The target is a PqqD family protein from Pseudonocardia: MLSVQPKIVEGLDLNELDDGMVVFSESTDTVHHLNHTAAVVLQFCDGTHDADAIAGFVAAAFGLADPPVGATKDCLEALNRQGLVS

The starting antibody Fv, numbered sequentially along each chain, was: VH: QVQLVQSGAEVKKPGASVKVSCKVSGYTLTDLVIHWVRQAPGKGLEWMGGFISVADKAIYAQKFQGRVTMTEDTSTDTAYMELSSLRSEDTAVYYCATLGLFSYERELLGPWGQGTLVTVSS VL: QSVVTQPPSVSAAPGQKVTISCSGSSSNIGSYGVSWYQQLPGTAPKLLIYDNNKRPSGIPDRFSGSKSGTSATLGITGLQTGDEADYYCGTYDSFRFSYVFGGGTKLTVL

Modelled complex:
């Protein structure tokens, strides 16, 4: 179940690549490949920011009039389905 | 009168690292996103990433992920960009810039640093 | 190959009007505000236009911007020899989760 302030689950090995990230889960013994967008969103998941805040950081970084709340929520839900955030 | 003043030119060997500084004056660094943009000789502008002070986190262009680190020291109002594992292709002028952060502080739109030439040669 | 494309060069006589195009897609120009930057020879770029059509303080009104669909345009009227520069468009690209610049356009004033 996805928390209001998502946090990376414990027991993950995060390995940055040129084109994304490889995540190894010790608890499930699984490997996950994340594209650049998912890797960046995952790194904002420290348990202190909700989806609106993460979208706000993206908007601030790129001068966006409208924070990409829908896309951020979709990305967080996908990460949660993979068992990478809670 | 927001100004971005960068550190001086550097000459590096392949495989080394470089750390470029960008001192902000006339505004509080913590309210900015400082971007880093490079320009190889005779080439166009290439965005490298930006540091979001309020989040204490950077977003990097995919091409530089794993080689670049962007940081800030708020006690000195200075942003930093460090690029590691330098190659000859990294020879460029490196700019810090605000790029227009945009919605409420119009006098802060647009400032660029003067640029820092980094030459990578053996 | 550029995510957003610009003509490599344009030219016009003093006093005339020129336009510089910036072509992209729905993941960038079609969805997000476009900025324009002027780079005079040997200098850092300078913000000229932001949010498609807005001018920062100090930019004369003979510089204008517009956007239609996935294409943006910089207009310069009353051309002066001091307008000779490289011009870049820039915007956010959601597909790459990155800021992107066009390849640049060299303006020559004859």

All structures and binding effects described here were predicted by computation, not measured.

## Candidate 1

The first mutation was H:isoleucine 52 to leucine (H: and L: mark the antibody's heavy and light chains; target residues have no prefix). This CDR-H2 isoleucine lay against the target's helical Phe57 and Ala61. The candidate scored below its parent sequence, the starting design. No reliable binding pose emerged, suggesting that side-chain branching mattered in this setting.

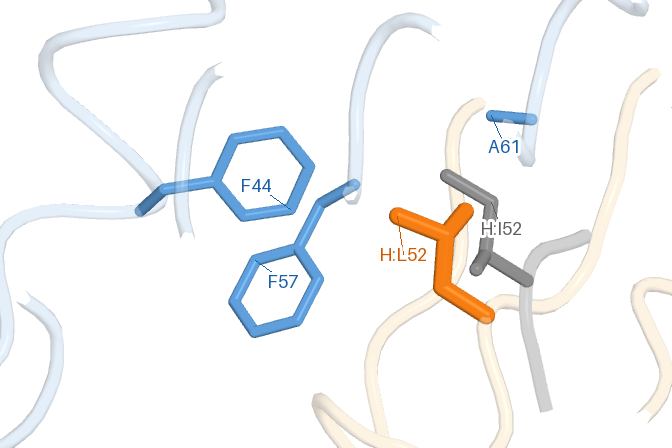
H:isoleucine 52 (gray) to leucine (orange) is shown with target Phe44, Phe57 and Ala61 (blue). These views use one predicted model apiece and draw its polar contacts as dashes; the text goes by what most predictions agree on, which may be fewer bonds.

## Candidate 2

H:alanine 55 to tryptophan was paired with H:isoleucine 59 to asparagine, both in CDR-H2. The alanine had touched Phe57, and the isoleucine Val40, Phe44 and Phe62. Predicted binding was greatly reduced, and the complex could not be modelled confidently. Crowding by tryptophan or a polar amide among hydrophobic residues could each have been responsible.

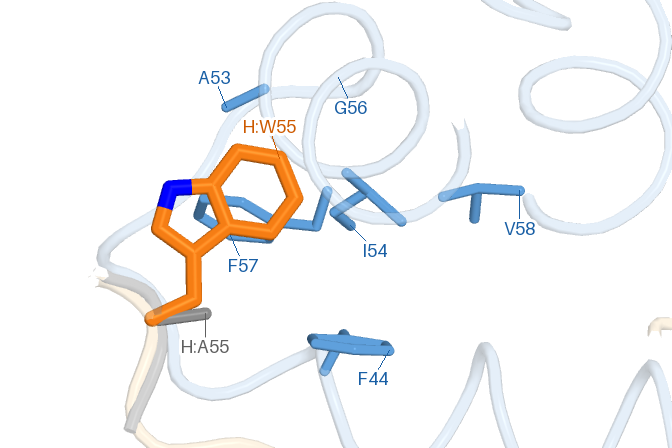
H:alanine 55 to tryptophan is overlaid on the parent's pose near Phe44, Phe57 and Val58.

## Candidate 3

This candidate combined H:valine 54 to glutamate in CDR-H2 with H:tyrosine 104 to glutamate in CDR-H3. The valine had contacted Phe57, while the tyrosine had no consistent target partner. Predicted binding improved, and both mutations entered the parent sequence. H:Glu54 still touched Phe57, and H:Glu104 remained unengaged. H:Ala55 reached Phe44, and H:Gln62 hydrogen-bonded to the Asp18 backbone. The benefit may have been indirect, and neither mutation can be credited alone.

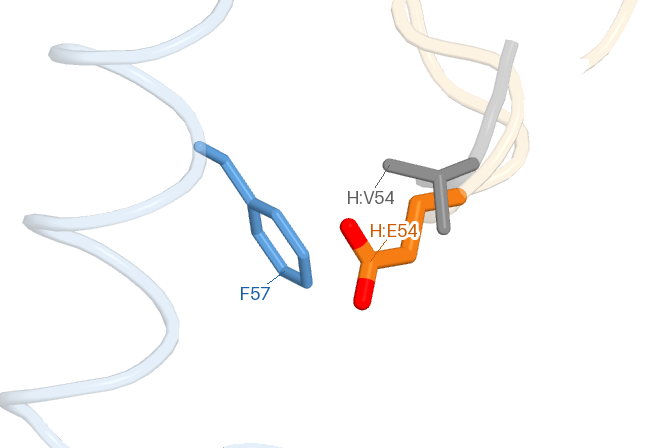
H:valine 54 to glutamate is shown beside Phe57.

## Candidate 4

L:tyrosine 99 to valine shortened a CDR-L3 side chain that rested on Phe62. It was predicted to impair binding. Valine still reached Phe62 and L:Phe97 added His36, but the parent's salt bridge between H:Lys57 and Asp46 disappeared, hinting at a shift across the interface.

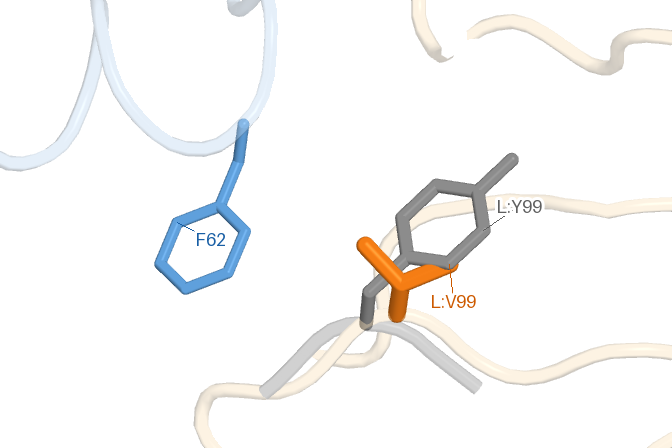
L:tyrosine 99 to valine appears with Phe62.

## Candidate 5

L:tyrosine 92 to phenylalanine and L:tyrosine 99 to phenylalanine removed two hydroxyls from CDR-L3. Both tyrosines had touched Phe62, and L:Tyr92 also Leu64. Predicted binding was essentially unchanged, so the parent sequence stayed. The rings kept their partners, and gains included L:Phe92 against Val58, but H:Tyr60 lost its backbone hydrogen bond to His36. These changes may have offset one another.

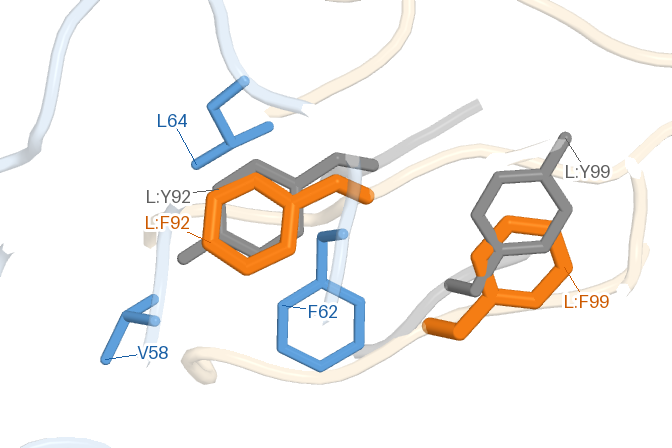
L:tyrosine 92 to phenylalanine and L:tyrosine 99 to phenylalanine appear with Val58, Phe62 and Leu64.

## Candidate 6

L:phenylalanine 97 to arginine replaced a CDR-L3 ring that sat against Thr37, Val40 and Val58. The candidate scored far below the parent sequence. It had no dependable pose, probably because this largely nonpolar patch could not compensate for stripping water from a charged group.

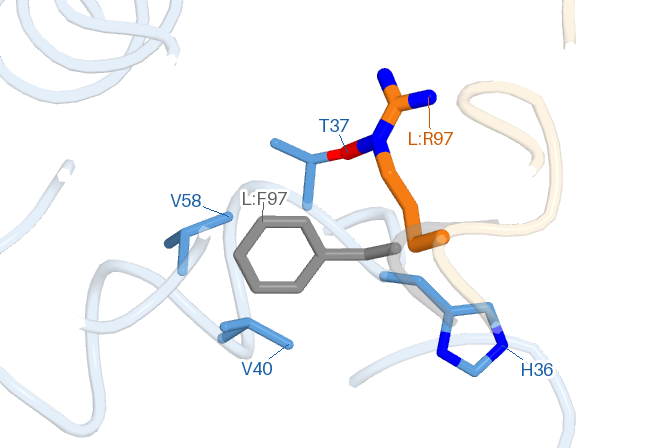
L:phenylalanine 97 to arginine is shown among His36, Thr37, Val40 and Val58.

## Candidate 7

H:isoleucine 59 to alanine accompanied L:tyrosine 99 to tryptophan. Both original residues had contacted Phe62, the isoleucine also Val40 and Phe44. Predicted binding fell sharply, leaving no convincing pose. Alanine may have opened a cavity, or tryptophan may have crowded Phe62; the pairing could not separate these explanations.

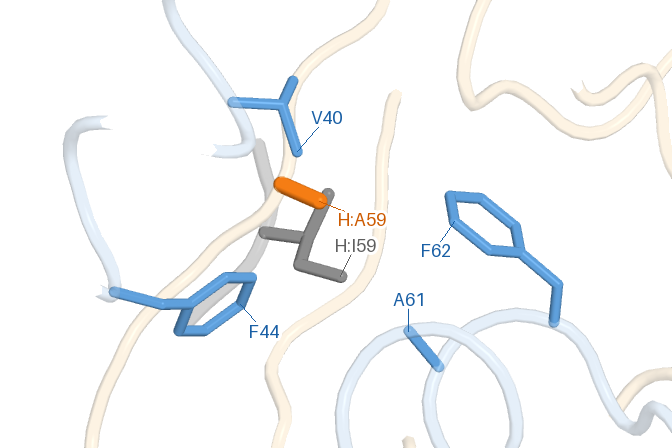
H:isoleucine 59 to alanine appears with Val40, Phe44, Ala61 and Phe62.

## Candidate 8

H:glutamate 54 to valine, a reversion beside Phe57, came with L:tyrosine 92 to serine, which removed a ring touching Phe62 and Leu64. Together they were predicted to impair binding severely. No trustworthy pose was found. Lost aromatic packing was a plausible cause, though the reversion could also have contributed.

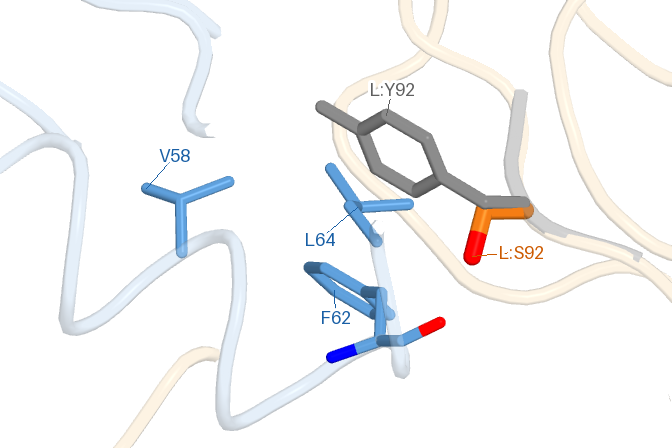
L:tyrosine 92 to serine is overlaid on the parent's pose with Val58, Phe62 and Leu64.

## Candidate 9

L:tyrosine 99 to aspartate put an acid in place of the ring against Phe62. Predicted binding was reduced. Aspartate kept that contact and L:Phe97 joined it, but H:Leu101 left Phe62 and the H:Lys57 salt bridge broke. A charge beside this hydrophobic residue may have unsettled the surrounding fit.

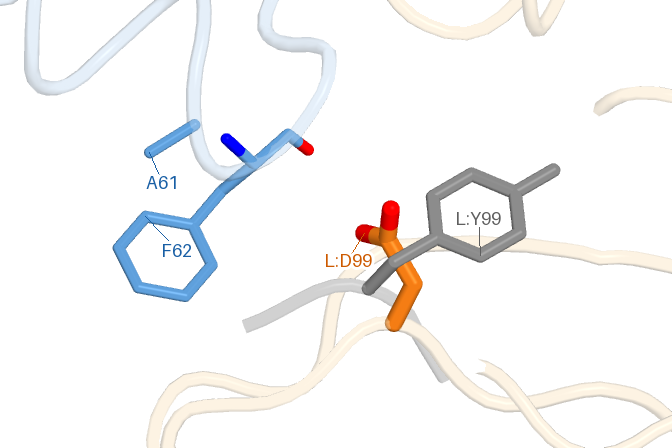
L:tyrosine 99 to aspartate is shown near Ala61 and Phe62.

## Candidate 10

L:tyrosine 92 to isoleucine exchanged the ring spanning Phe62 and Leu64 for a branched aliphatic group. This scored below the parent sequence. Isoleucine touched only Phe62, suggesting that hydrophobicity could not substitute for tyrosine's reach.

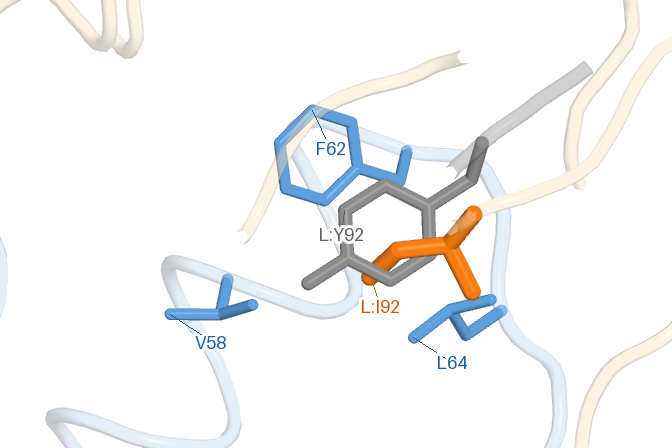
L:tyrosine 92 to isoleucine appears with Val58, Phe62 and Leu64.

## Candidate 11

L:tyrosine 99 to asparagine placed a neutral amide at the Phe62 contact. The candidate scored about level with the parent sequence and was not kept. Asparagine still met Phe62, L:Phe97 added His36 and Phe62, and H:Val33 moved from Ala61 to Ala60, while H:His35 lost its hydrogen bond to the Ala61 backbone. A ring thus seemed dispensable here, although the contacts did not clearly explain why asparagine fared better than valine.

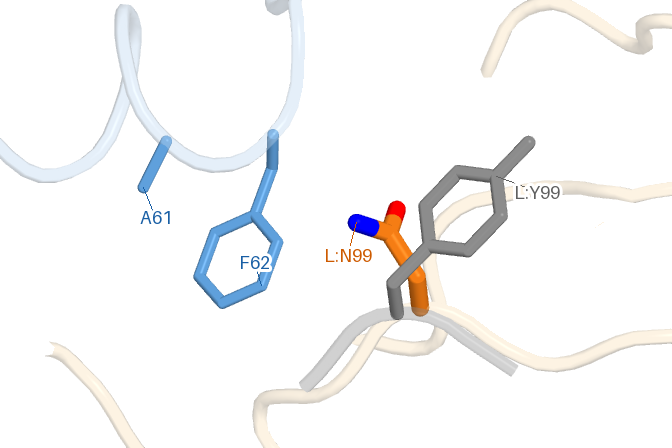
L:tyrosine 99 to asparagine is shown near Ala61 and Phe62.

## Candidate 12

H:isoleucine 52 to leucine returned, again replacing a residue touching Phe57 and Ala61, but now alongside H:Glu54 and H:Glu104. It scored above the parent sequence and was carried forward. Leucine kept both partners and added Ala60. H:His35 reached Phe62, and hydrogen bonds joined the H:Tyr60 backbone to Gln43 and H:Gln62 to the Leu17 backbone. Some packing was lost, including H:Glu54 against Phe57. Since the same mutation had scored poorly in candidate 1, one or both glutamates apparently changed which shape fitted.

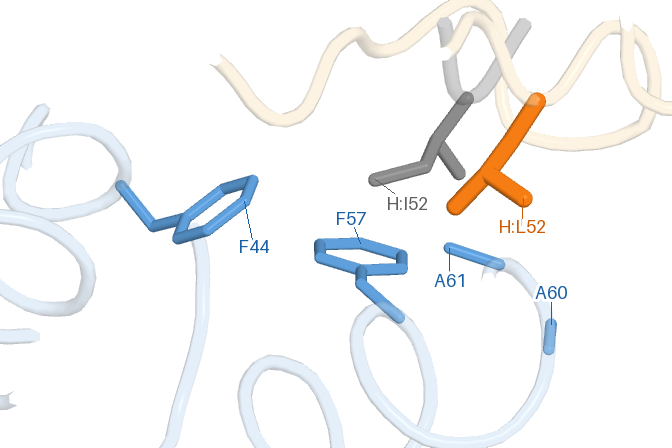
H:isoleucine 52 to leucine appears with Phe44, Phe57, Ala60 and Ala61.

## Candidate 13

L:tyrosine 92 to phenylalanine was tried alone, with the tyrosine now touching Val58, Phe62 and Leu64. Predicted binding declined. All three contacts survived, but despite gains elsewhere, the two newest hydrogen bonds and the H:Lys57 salt bridge vanished. The hydroxyl may have helped position the antibody indirectly.

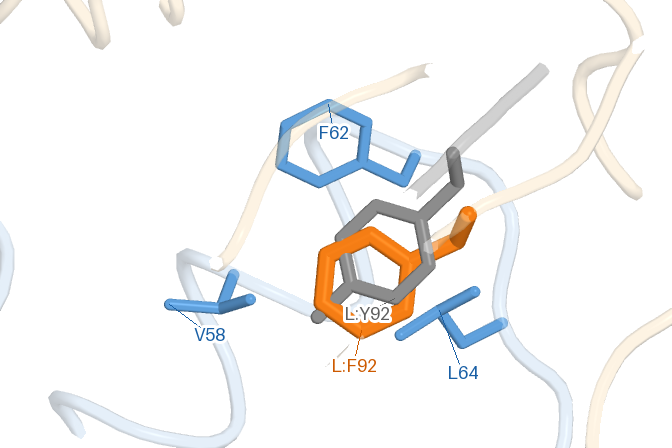
L:tyrosine 92 to phenylalanine is shown with Val58, Phe62 and Leu64.

## Candidate 14

L:tyrosine 99 to valine, at the Phe62 contact, was repeated with H:Leu52 present. It again scored below the parent sequence. Valine retained Phe62, but the H:Tyr60 hydrogen bond switched from Gln43 to His36, and H:Gln62 lost its bonds to the Leu17 and Gly20 backbones. As before, the cost seemed to arise away from the mutation.

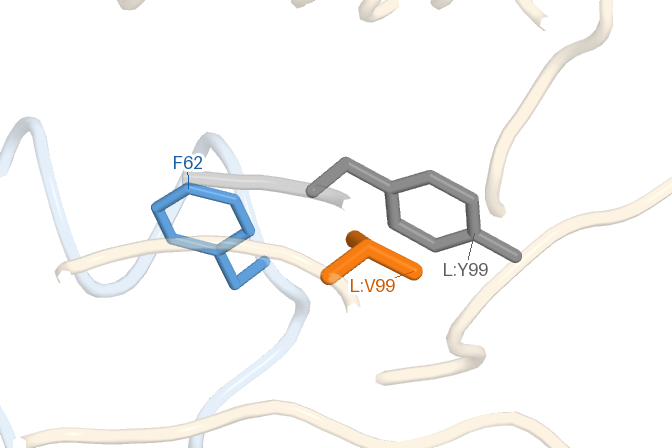
L:tyrosine 99 to valine is shown beside Phe62.

## Candidate 15

L:phenylalanine 95 to serine removed a CDR-L3 ring that only grazed His36 and Thr37. The mutation was predicted to improve binding and joined the parent sequence. Serine brushed the same residues just as lightly, so contacts did not explain the gain. A small polar group may simply have suited a position with so little to bury.

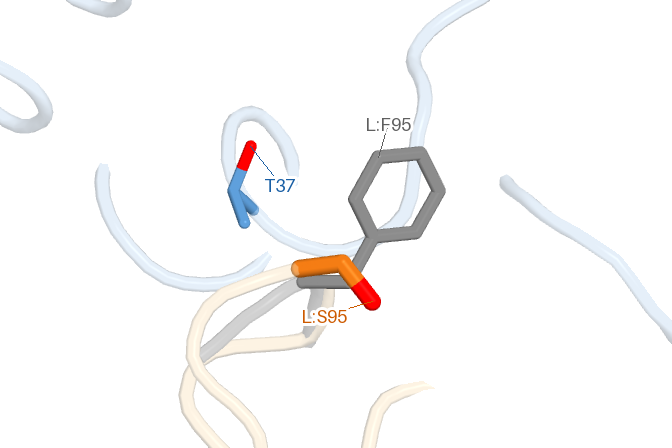
L:phenylalanine 95 to serine appears near Thr37.

## Candidate 16

H:isoleucine 59 to valine trimmed one carbon from the side chain contacting Val40, Phe44 and Phe62. Predicted binding was greatly reduced. Valine kept both phenylalanines but missed Val40, and H:Gln65 lost its hydrogen bond to Gln43. Isoleucine's full length was probably needed to fill this hydrophobic site, consistent with the paired asparagine and alanine mutations.

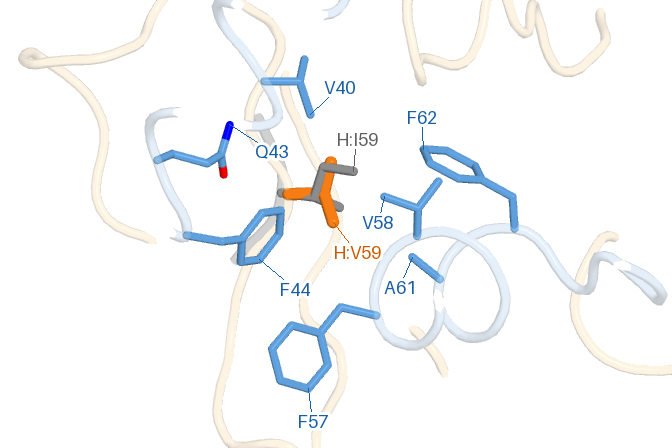
H:isoleucine 59 to valine is shown among residues including Val40, Gln43, Phe44 and Phe62.

## The resulting design and the target's preferences

Candidate 15 was the best overall, scoring far above the start with a confidently predicted interface. It carried H:Leu52, H:Glu54, H:Glu104 and L:Ser95.

Its sequence was: VH: QVQLVQSGAEVKKPGASVKVSCKVSGYTLTDLVIHWVRQAPGKGLEWMGGFLSEADKAIYAQKFQGRVTMTEDTSTDTAYMELSSLRSEDTAVYYCATLGLFSEERELLGPWGQGTLVTVSS VL: QSVVTQPPSVSAAPGQKVTISCSGSSSNIGSYGVSWYQQLPGTAPKLLIYDNNKRPSGIPDRFSGSKSGTSATLGITGLQTGDEADYYCGTYDSSRFSYVFGGGTKLTVL

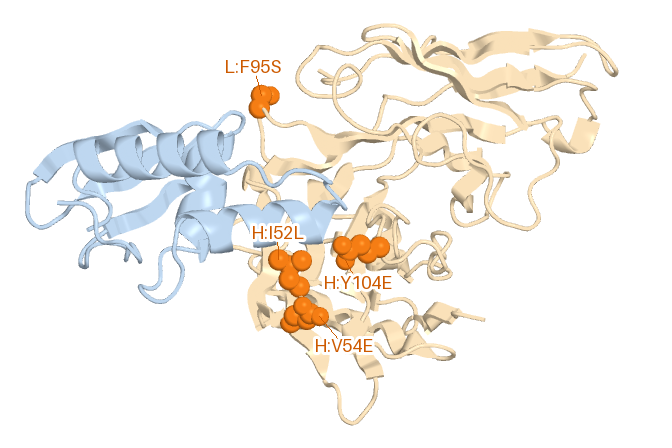
The final complex shows the target in pale blue, the antibody in pale orange and the mutated side chains as orange spheres.

The predictions favored closely fitted hydrophobic side chains against the target's helices. H:Ile59 bridged Val40, Phe44 and Phe62, while L:Phe97 covered a patch including Thr37, Val40 and Val58. Tyrosine was preferred at L:92, spanning Val58, Phe62 and Leu64. Leucine at H:52 suited Phe57, Ala60 and Ala61, but only once the two glutamates were present. At L:99, beside Phe62, tyrosine was never bettered, though asparagine was tolerated.

Polar contacts bordered this modelled core: H:Lys57 with Asp46, H:His35 with the Ala61 backbone, and framework residues H:Tyr60, H:Gln62, H:Gln65 and H:Gly66 with Gln43, His36 and the Glu16 to Gly20 stretch. None was mutated, so their individual importance remained untested.

The predictions also favored small, polar serine at the peripheral L:95. They argued against shortening H:Ile59, putting arginine at L:97, replacing L:Tyr92, or placing valine or aspartate at L:99.